A nanobody against a Bacillus cereus group transglycosylase

The nanobody covers a mostly helical surface of this Bacillus cereus group transglycosylase, where aromatic and charged side chains lie close together, and extends to a neighbouring strand and the amino-terminal segment. All structures and outcomes here, whether gains, losses or ties in binding, are computational predictions, not measurements.

Target sequence, possibly one domain of the protein: MKPVKAQCEKCNHVFTVRFHKLRLSNQVDKHFFICPKCKEEYVSYYSNRKMRQLQDEISEMYSRFRKCKTEEEAGVLDMKLQKRQAEYERIRDELKTKVEGE

Starting nanobody: QVQLQESGGGLVQAGGSLRLSCAASGTIDDFDYMGWYRQAPGKERELVAGIIGDRVLRYADSVKSRFTISRDNAKNTVYLQMNSLKPEDTAVYYCAAGDTPLIEYLYWGQGTQVTVSS

Computed backbone of the complex, before any changes:
């Protein structure tokens, strides 16, 4: 969960967002928040096991990125990281379409 | 509760400079990643510059050579030096922090307005 401020689209209340997680199926989580005034629900994103695995891999690779001795080493690792991040984003977008389209 | 507080925004004439600052509070852990993002009206939020530890990760092509990201020794404060500002740099600038640059895993500031007049 990431604390941010939002304005509710339904009732215009301004509040600090608190994220909730609901398991929809064995591998899929819904990440959402609720306006504390009118209780309107807003979905932030969905995640699955592959996305969580990619997040872990990306985190570990960035830990190694900090330890690179040269800009050339860092650049090569960053290119590999960008590919992992693009795959994560692709899966995220596909999952959203699948869940919301049924 | 982690909070990011941006400062240094404002109105500036084209060709001018501004320095943005962002301090993180509410946690004892250092963030590996800190970055600056911007969002102009009607556009998606875009990366401006990111830094992992003390190593610059990336600059957007549109700001390369004009903007410099840096981080202090505490690593919970990040800066953006913006030189040679153009009207197209006008946007709300957001600070973000986390362990990776994945958008869904970042903490975000409230934003600071930068307006560049011609």
């Amino acid at each position: 969960m990431k604390p941010v401020k939002a304005q509710c689209e339904k009732c215009n209340h301004v509040f600090t967002v608190r994220f909730h997680k609901l398991r929809l199926s064995n591998q899929v989580d819904k990440h959402f928040f609720i306006c504390p005034k009118c209780k309107e629900e807003y979905v932030s994103y969905y995640s699955n096991r592959k996305m969580r695995q990619l997040q872990d891999e990306i985190s570990e690779m960035y830990s190694r990125f900090r330890k690179c001795k040269t800009e050339e080493e860092a650049g090569v690792l960053d290119m590999k990281l960008q590919k992992r991040q693009a795959e994560y984003e692709r899966i995220r977008d596909e999952l959203k379409t699948k869940v919301e389209g049924e | 509760q982690v909070q990011l507080q941006e400062s240094g925004g404002g109105l500036v004439q084209a060709g001018g400079s501004l320095r943005l600052s962002c301090a993180a509070s509410g946690t004892i852990d250092d963030f590996d990643y800190m970055g600056w993002y911007r969002q102009a009206p009607g556009k998606e939020r875009e990366l401006v510059a990111g830094i992992i530890g003390d190593r610059v990760l990336r600059y957007a092509d549109s700001v390369k050579s004009r903007f410099t990201i840096s981080r202090d020794n505490a690593k919970n404060t990040v800066y953006l030096q913006m030189n040679s500002l153009k009207p197209e740099d006008t946007a709300v600038y957001y600070c973000a922090a986390g362990d990776t640059p994945l958008i869904e895993y970042l903490y975000w500031g409230q934003g600071t307005q930068v307006t560049v007049s011609s």

Numbering runs sequentially along each chain and follows no antibody scheme. At the start, the binder's CDR1 meets target R66, CDR2 spans the region from target Y62 to Q82, and CDR3 lies over target Q55 to Y62 and Y88. Substitutions are always in the binder. Each candidate is made from, and compared with, the working design, meaning the best one up to that point.

Candidate 1. The R58N, E104G variant is predicted to bind the target much less tightly than the working design. Binder R58 in CDR2 forms a salt bridge with target D78, while binder E104 in CDR3 pairs with target R92, hydrogen-bonds to Y88 and rests against Y45. The variant cannot be placed reliably on the target. Removing both charges is a plausible cause, though their shares cannot be separated here.

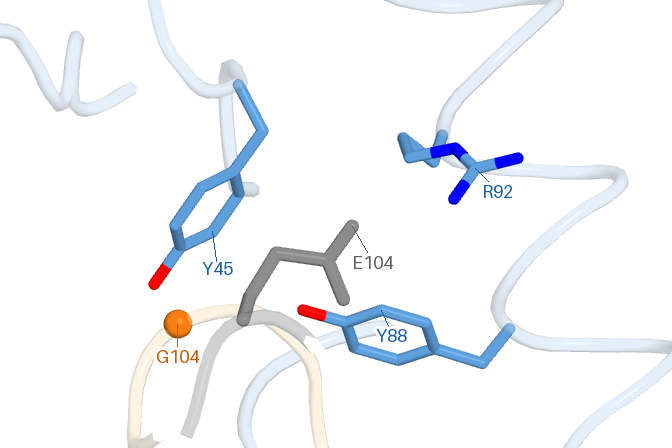
E104G near target Y45, Y88 and R92, with the old side chain gray, the new one orange and target residues blue, as in all the close-ups. Throughout, dashed lines are the polar contacts of just the one model drawn; the discussion ignores those that don't recur across predictions.

Candidate 2. Y105F: a worse binder, by prediction. The CDR3 tyrosine lies against target Q55 and Y88; phenylalanine keeps Q55 but trades Y88 for Y45. Only a hydroxyl is removed, which suggests that a purely nonpolar ring is less suited to this partly polar spot.

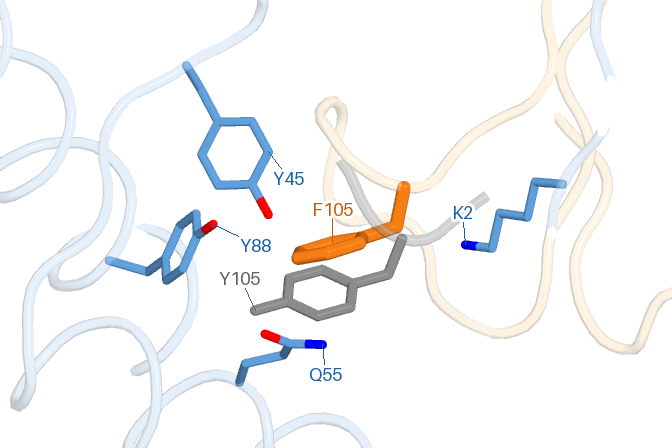
Y105F with target K2, Y45, Q55 and Y88.

Candidate 3. Once D99N and I103V are introduced, the modelled interaction strengthens. Neither CDR3 position does much directly: binder 99 loses a faint touch on target S59 and Y62, and V103 only grazes target M1 and R92. Elsewhere, binder L4 reaches target V4, binder W108 meets target M1, and binder L106 makes a backbone hydrogen bond with target K2. Better seating against the amino terminus may explain the gain. Both substitutions enter the working design.

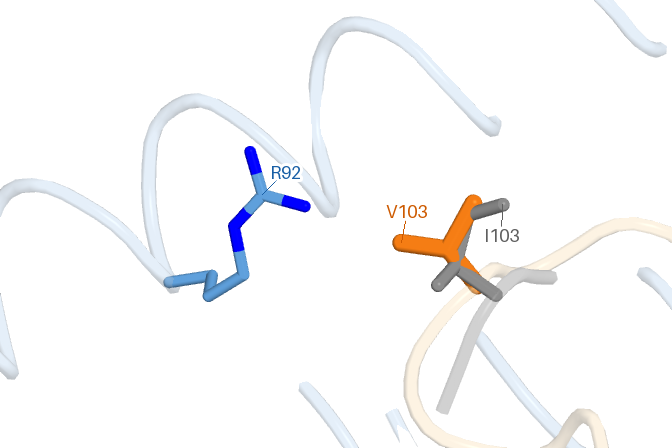
I103V beside target R92.

Candidate 4. For binding to the target, R58S with E104F is predicted to be very harmful. The binder's salt bridges to target D78 and R92 both lose their charged partner, and no dependable binding arrangement emerges. An aromatic ring at 104 might seem suited to target Y45 and Y88, but it does not rescue this pair.

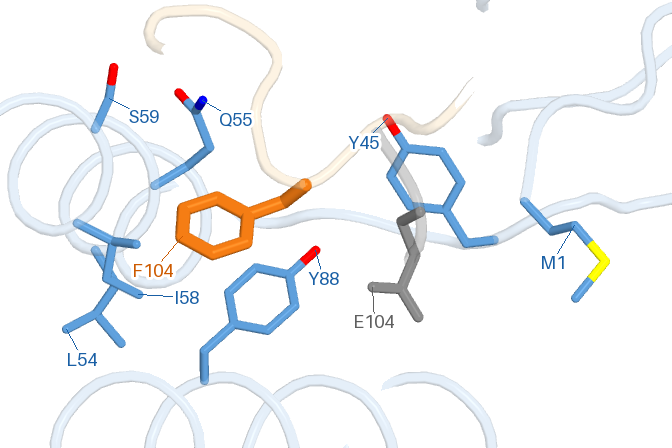
E104F, with the variant laid onto the earlier design's pose, among target M1, Y45, L54, Q55, I58, S59 and Y88.

Candidate 5. The E104S variant is expected to bind far less tightly than the working design. This substitution alone leaves the placement of the nanobody uncertain. Serine is polar, but it is short and uncharged, so it probably cannot replace a carboxylate that pairs with target R92 and accepts a hydrogen bond from Y88.

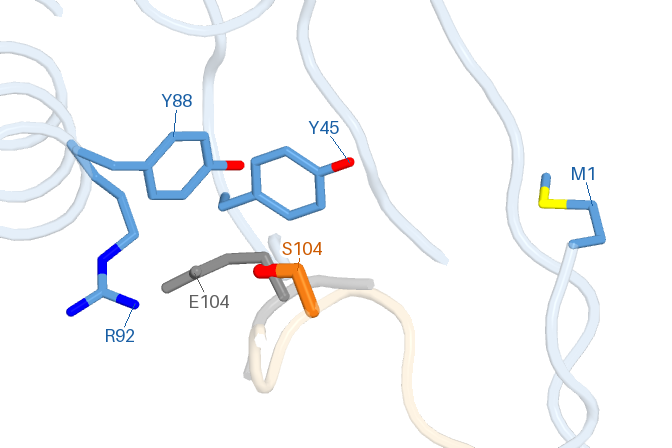
E104S with target M1, Y45, Y88 and R92.

Candidate 6. G53V with Y105W: a much worse binder in the calculation. In CDR2, valine presses on target R66, which glycine only brushes, and binder I52 loses its contact with that arginine. Tryptophan at 105 stays against target Q55 and hydrogen-bonds to Y88. Crowding near R66 is one possible explanation, but the larger ring may also carry a cost.

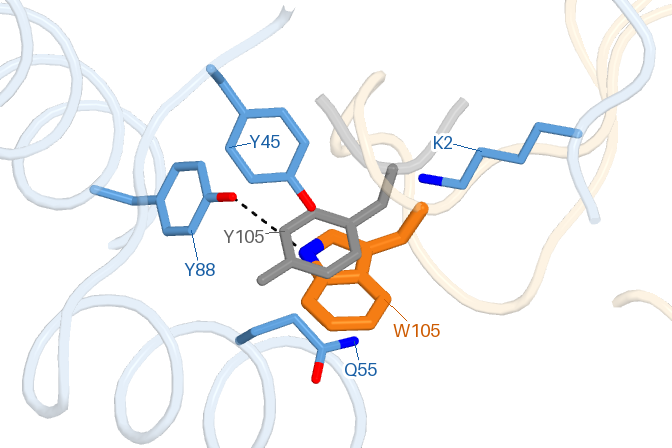
Y105W with target K2, Y45, Q55 and Y88.

Candidate 7. With D32N and Y105D in place, the predicted interaction grows stronger. Binder 32 in CDR1 exchanges its salt bridge to target R66 for a hydrogen bond, and binder D30 takes up the ion pairing. D105 hydrogen-bonds to target Q55 in place of the ring's contacts with Q55 and Y88. Binder N99 gains a hydrogen bond to target S59 and binder V103 settles against M1, although binder E104 loses its hydrogen bond to Y88. The new polar contacts appear to outweigh the losses, and both substitutions are carried forward.

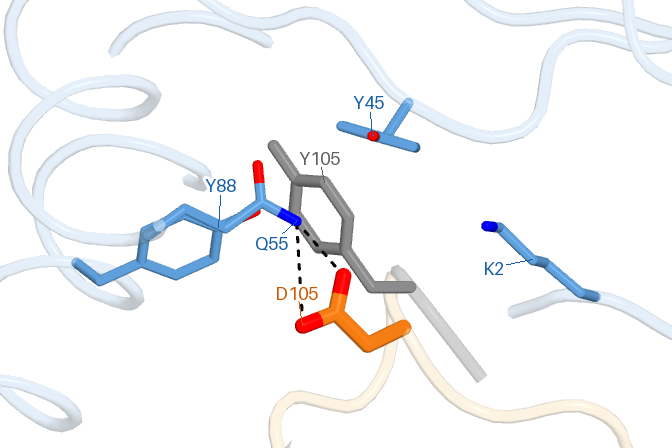
Y105D with target K2, Y45, Q55 and Y88.

Candidate 8. For predicted binding, I52Y is essentially inconsequential. The CDR2 isoleucine touches target Y62, F65 and R66, whereas tyrosine lies against Y62 and S63. The salt bridge from binder D30 disappears, as do the hydrogen bonds from binder R55 to the target backbone. The contacts do not explain why these losses cost so little. The working design keeps I52.

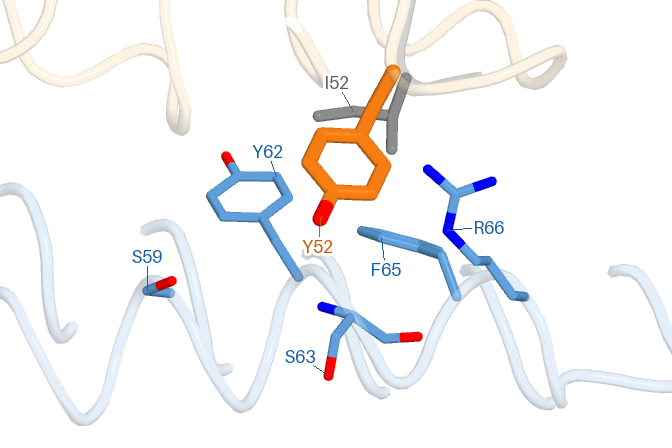
I52Y with target S59, Y62, S63, F65 and R66.

Candidate 9. The L57F, N99D variant is expected to bind less tightly than the working design. Phenylalanine in CDR2 meets the same target rings as leucine, Y62 and F65, and aspartate at 99 keeps the hydrogen bond to target S59. Binder R55 loses its hydrogen bond to the backbone of target F65. Either a nudge from the bulkier ring or the restored charge could be responsible.

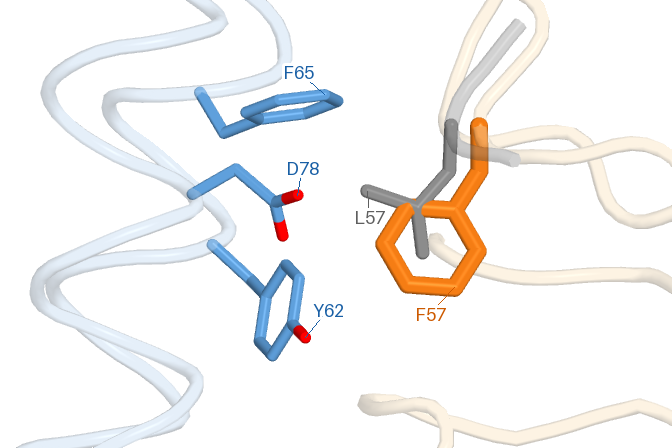
L57F with target Y62, F65 and D78.

Candidate 10. G53Q: weaker predicted binding. Glutamine makes a contact with target R66 that glycine scarcely offers, but binder D30, N32 and I52 all lose their hold on that residue. Valine at 53 also comes with loss of the I52 contact, so a side chain here seems to displace better partners for the arginine.

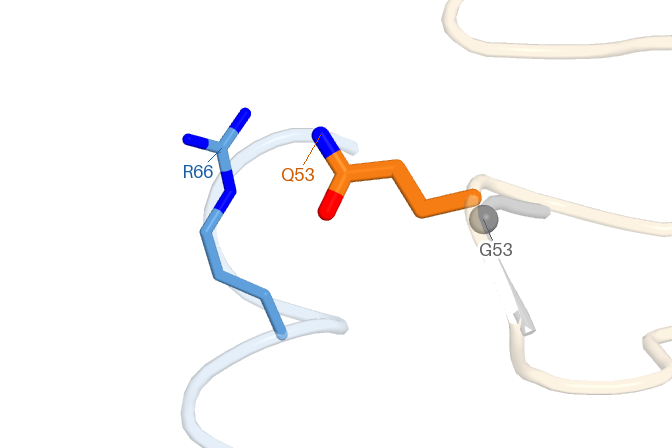
G53Q beside target R66.

Candidate 11. Once R55L is introduced, the modelled interaction weakens sharply. This CDR2 arginine forms a salt bridge with target E71 and hydrogen-bonds to the backbone of F65 and C68. Leucine retains only nonpolar contact with C68 and A74. Binder V56 and R58 find new partners, but binder L57 leaves target Y62 and F65, and binder I52 leaves R66. The arginine probably helps hold the whole loop in register.

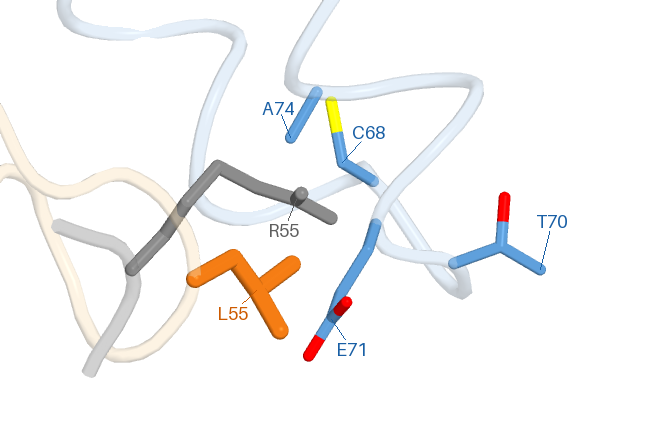
R55L, with the old binder laid onto the new pose, near target C68, T70, E71 and A74.

Candidate 12. D105G with L106Y is computed to be highly detrimental to binding. Binder 105 loses its hydrogen bond to target Q55 and binder 106 its backbone bond to target K2, and neither replacement keeps a lasting contact. Binder V103 and W108 also leave target M1, and binder E104 leaves Y88. This end of CDR3 appears to loosen, though neither substitution can be singled out.

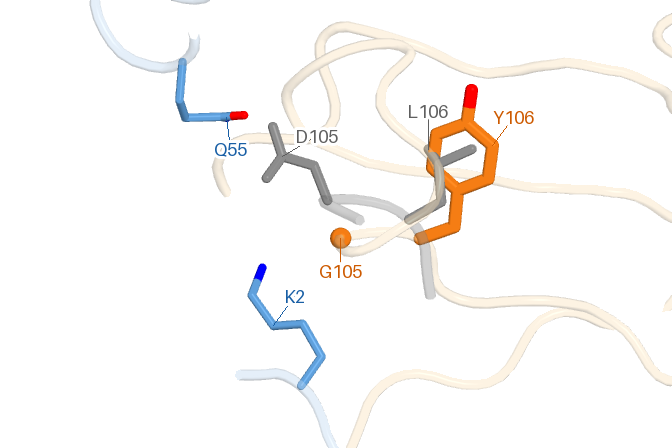
L106Y and D105G with target K2 and Q55.

Candidate 13. The V56A, D105Y variant should, by prediction, bind less tightly than the working design. Alanine gives up a marginal CDR2 contact with target F65, and the restored tyrosine rests on target Q55 and Y88 without aspartate's hydrogen bond. Binder R58 gains hydrogen bonds to target Y62 and Q85, but binder R55 parts from F65 and I52 from R66. The result fits a preference for aspartate at 105, yet the CDR2 shift could equally account for it.

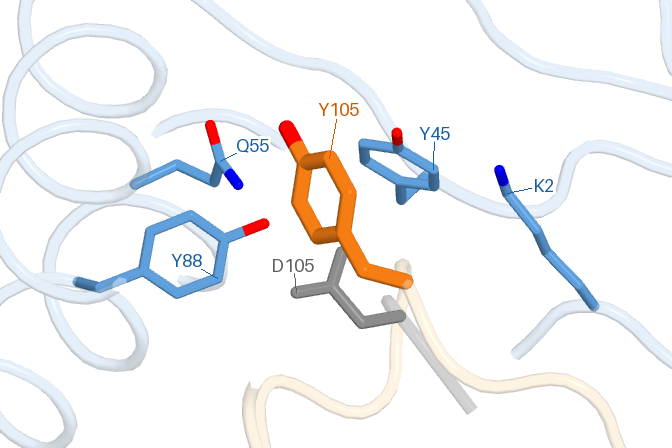
D105Y with target K2, Y45, Q55 and Y88.

Candidate 14. R55K with L102Y: a far worse binder, as modelled. Lysine keeps the charge but lacks the branched hydrogen-bonding group that arginine presents to the target backbone. Tyrosine may be too large for the CDR3 leucine's place among target Q55, I58, Q85 and Y88. No trustworthy complex is obtained, so both explanations remain conjecture.

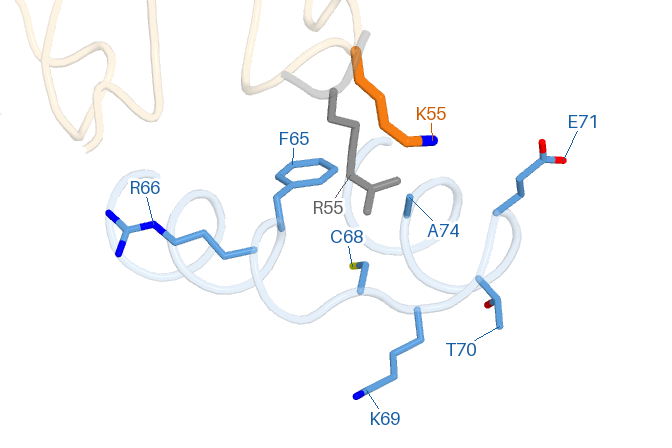
R55K with target F65, R66, C68, K69, T70, E71 and A74.

Candidate 15. When N32D is introduced, the predicted interaction weakens. Aspartate restores a salt bridge to target R66 in place of asparagine's hydrogen bond, but binder D30 loses its own bridge, and binder N99 loses its bond to target S59. This isolated reversal supports a role for N32 in the gain of candidate 7, perhaps because a neutral amide sits more easily near D30.

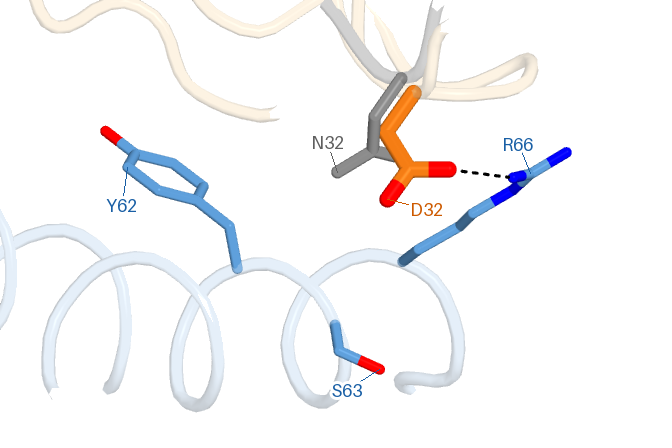
N32D with target Y62, S63 and R66.

Candidate 16. For binding to the target, R58I is expected to be severely harmful. Isoleucine cannot replace the arginine's salt bridge to target D78, and the nanobody no longer has a well-defined position. With nothing else changed, this points to the ion pair as an anchor for CDR2.

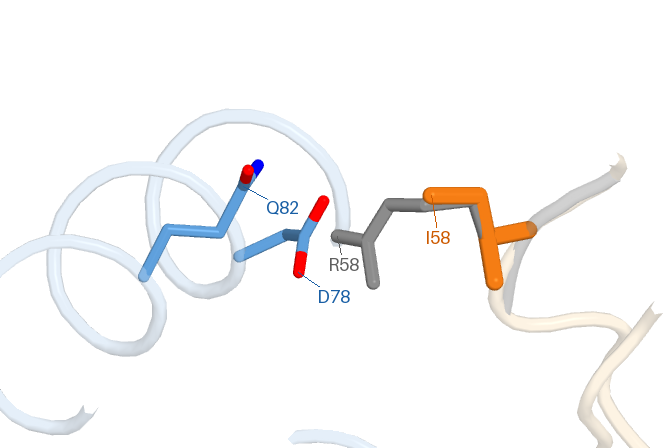
R58I, with the variant laid onto the earlier design's pose, near target D78 and Q82.

Candidate 17. The R55Y, T100I variant is predicted to bind more weakly than the working design. Tyrosine lies against target F65 and A74 but supplies neither the E71 salt bridge nor the backbone hydrogen bonds. Isoleucine in CDR3 keeps threonine's partners, target I58, S59 and Y62. Binder I52 also loses target R66, and binder E104 loses Y88. The missing arginine is a likely cause, although T100I is not tested alone.

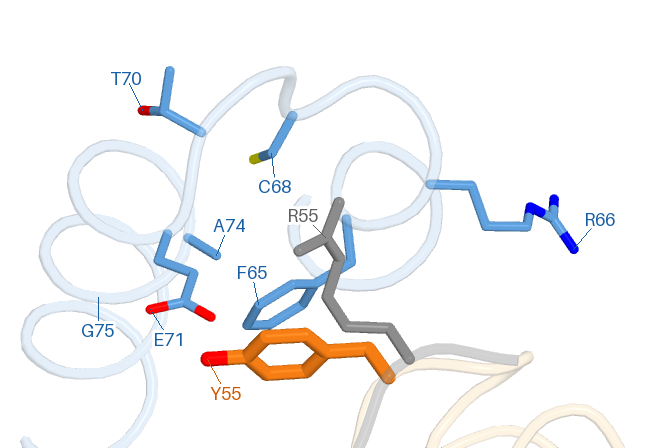
R55Y with target F65, R66, C68, T70, E71, A74 and G75.

Candidate 18. E104D: a better binder, by prediction. Aspartate keeps the salt bridge to target R92 and the contacts with Y45 and Y88, regains the Y88 hydrogen bond, and adds a backbone hydrogen bond to target K2. Binder V103 moves from target M1 to R92, and binder Y107 reaches target F19, while the bridge from binder D30 to R66 is lost. The shorter acid may draw CDR3 closer without sacrificing charge. E104D joins the working design.

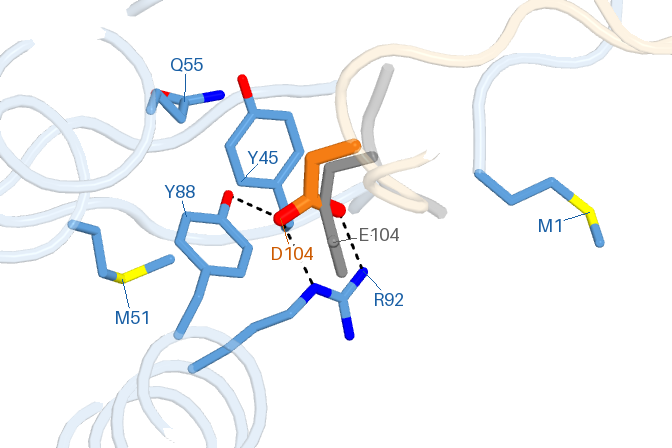
E104D with target M1, Y45, M51, Q55, Y88 and R92.

Candidate 19. Once R58Y and Y107E are introduced, the computed interaction weakens greatly. Binder 58 loses its salt bridge to target D78, binder 107 loses its ring contacts with target K2 and F19, and neither new residue holds a partner. Binder L4 leaves target V4, and binder R55 loosens at F65 and C68. Loss of the arginine could suffice, judging by R58I, so the cost of Y107E is unknown.

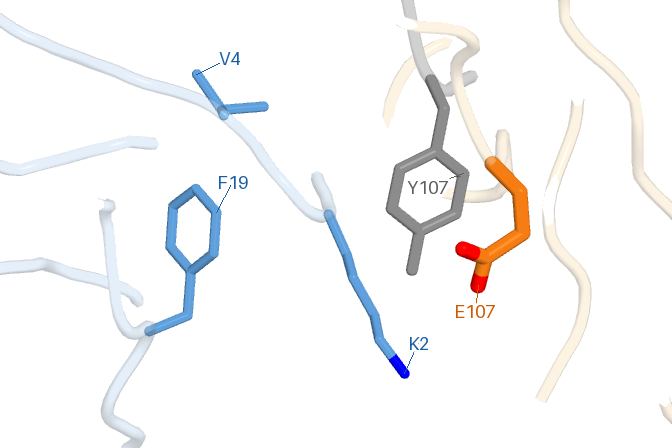
Y107E with target K2, V4 and F19.

The best design overall is candidate 18, carrying D32N, D99N, I103V, E104D and Y105D. It is predicted to bind far better than the starting nanobody, with a confidently modelled interface.

Final nanobody: QVQLQESGGGLVQAGGSLRLSCAASGTIDDFNYMGWYRQAPGKERELVAGIIGDRVLRYADSVKSRFTISRDNAKNTVYLQMNSLKPEDTAVYYCAAGNTPLVDDLYWGQGTQVTVSS

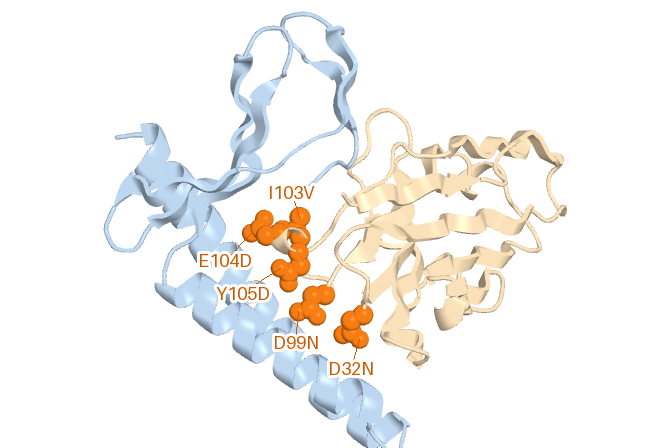
The whole final complex, with the target pale blue, the binder pale orange and the side chains that differ from the start as orange spheres.

The predictions favor a binder with three charged anchors: R55 facing target E71 and the nearby backbone, R58 facing target D78, and an acid at 104, preferably aspartate, facing target R92 and Y88. A single uncharged replacement at any of them brings a large predicted loss. Between them, binder I52, L57, T100, P101 and L102 cover the nonpolar surface around target I58, Y62, F65 and Y88. Position 52 tolerates tyrosine, but no candidate improves by enlarging these side chains.

Around this core, the models favor neutral N32 at target R66 and glycine at binder 53. They also favor N99 at target S59, V103 at R92 and D105 at Q55, though these three arrive only in paired substitutions. Binder residues 106 to 108 lie along the target's amino terminus through backbone hydrogen bonds and aromatic contacts. The changes to avoid are removing an anchor's charge, crowding target R66 from position 53, and adding a local contact that costs neighbouring residues theirs.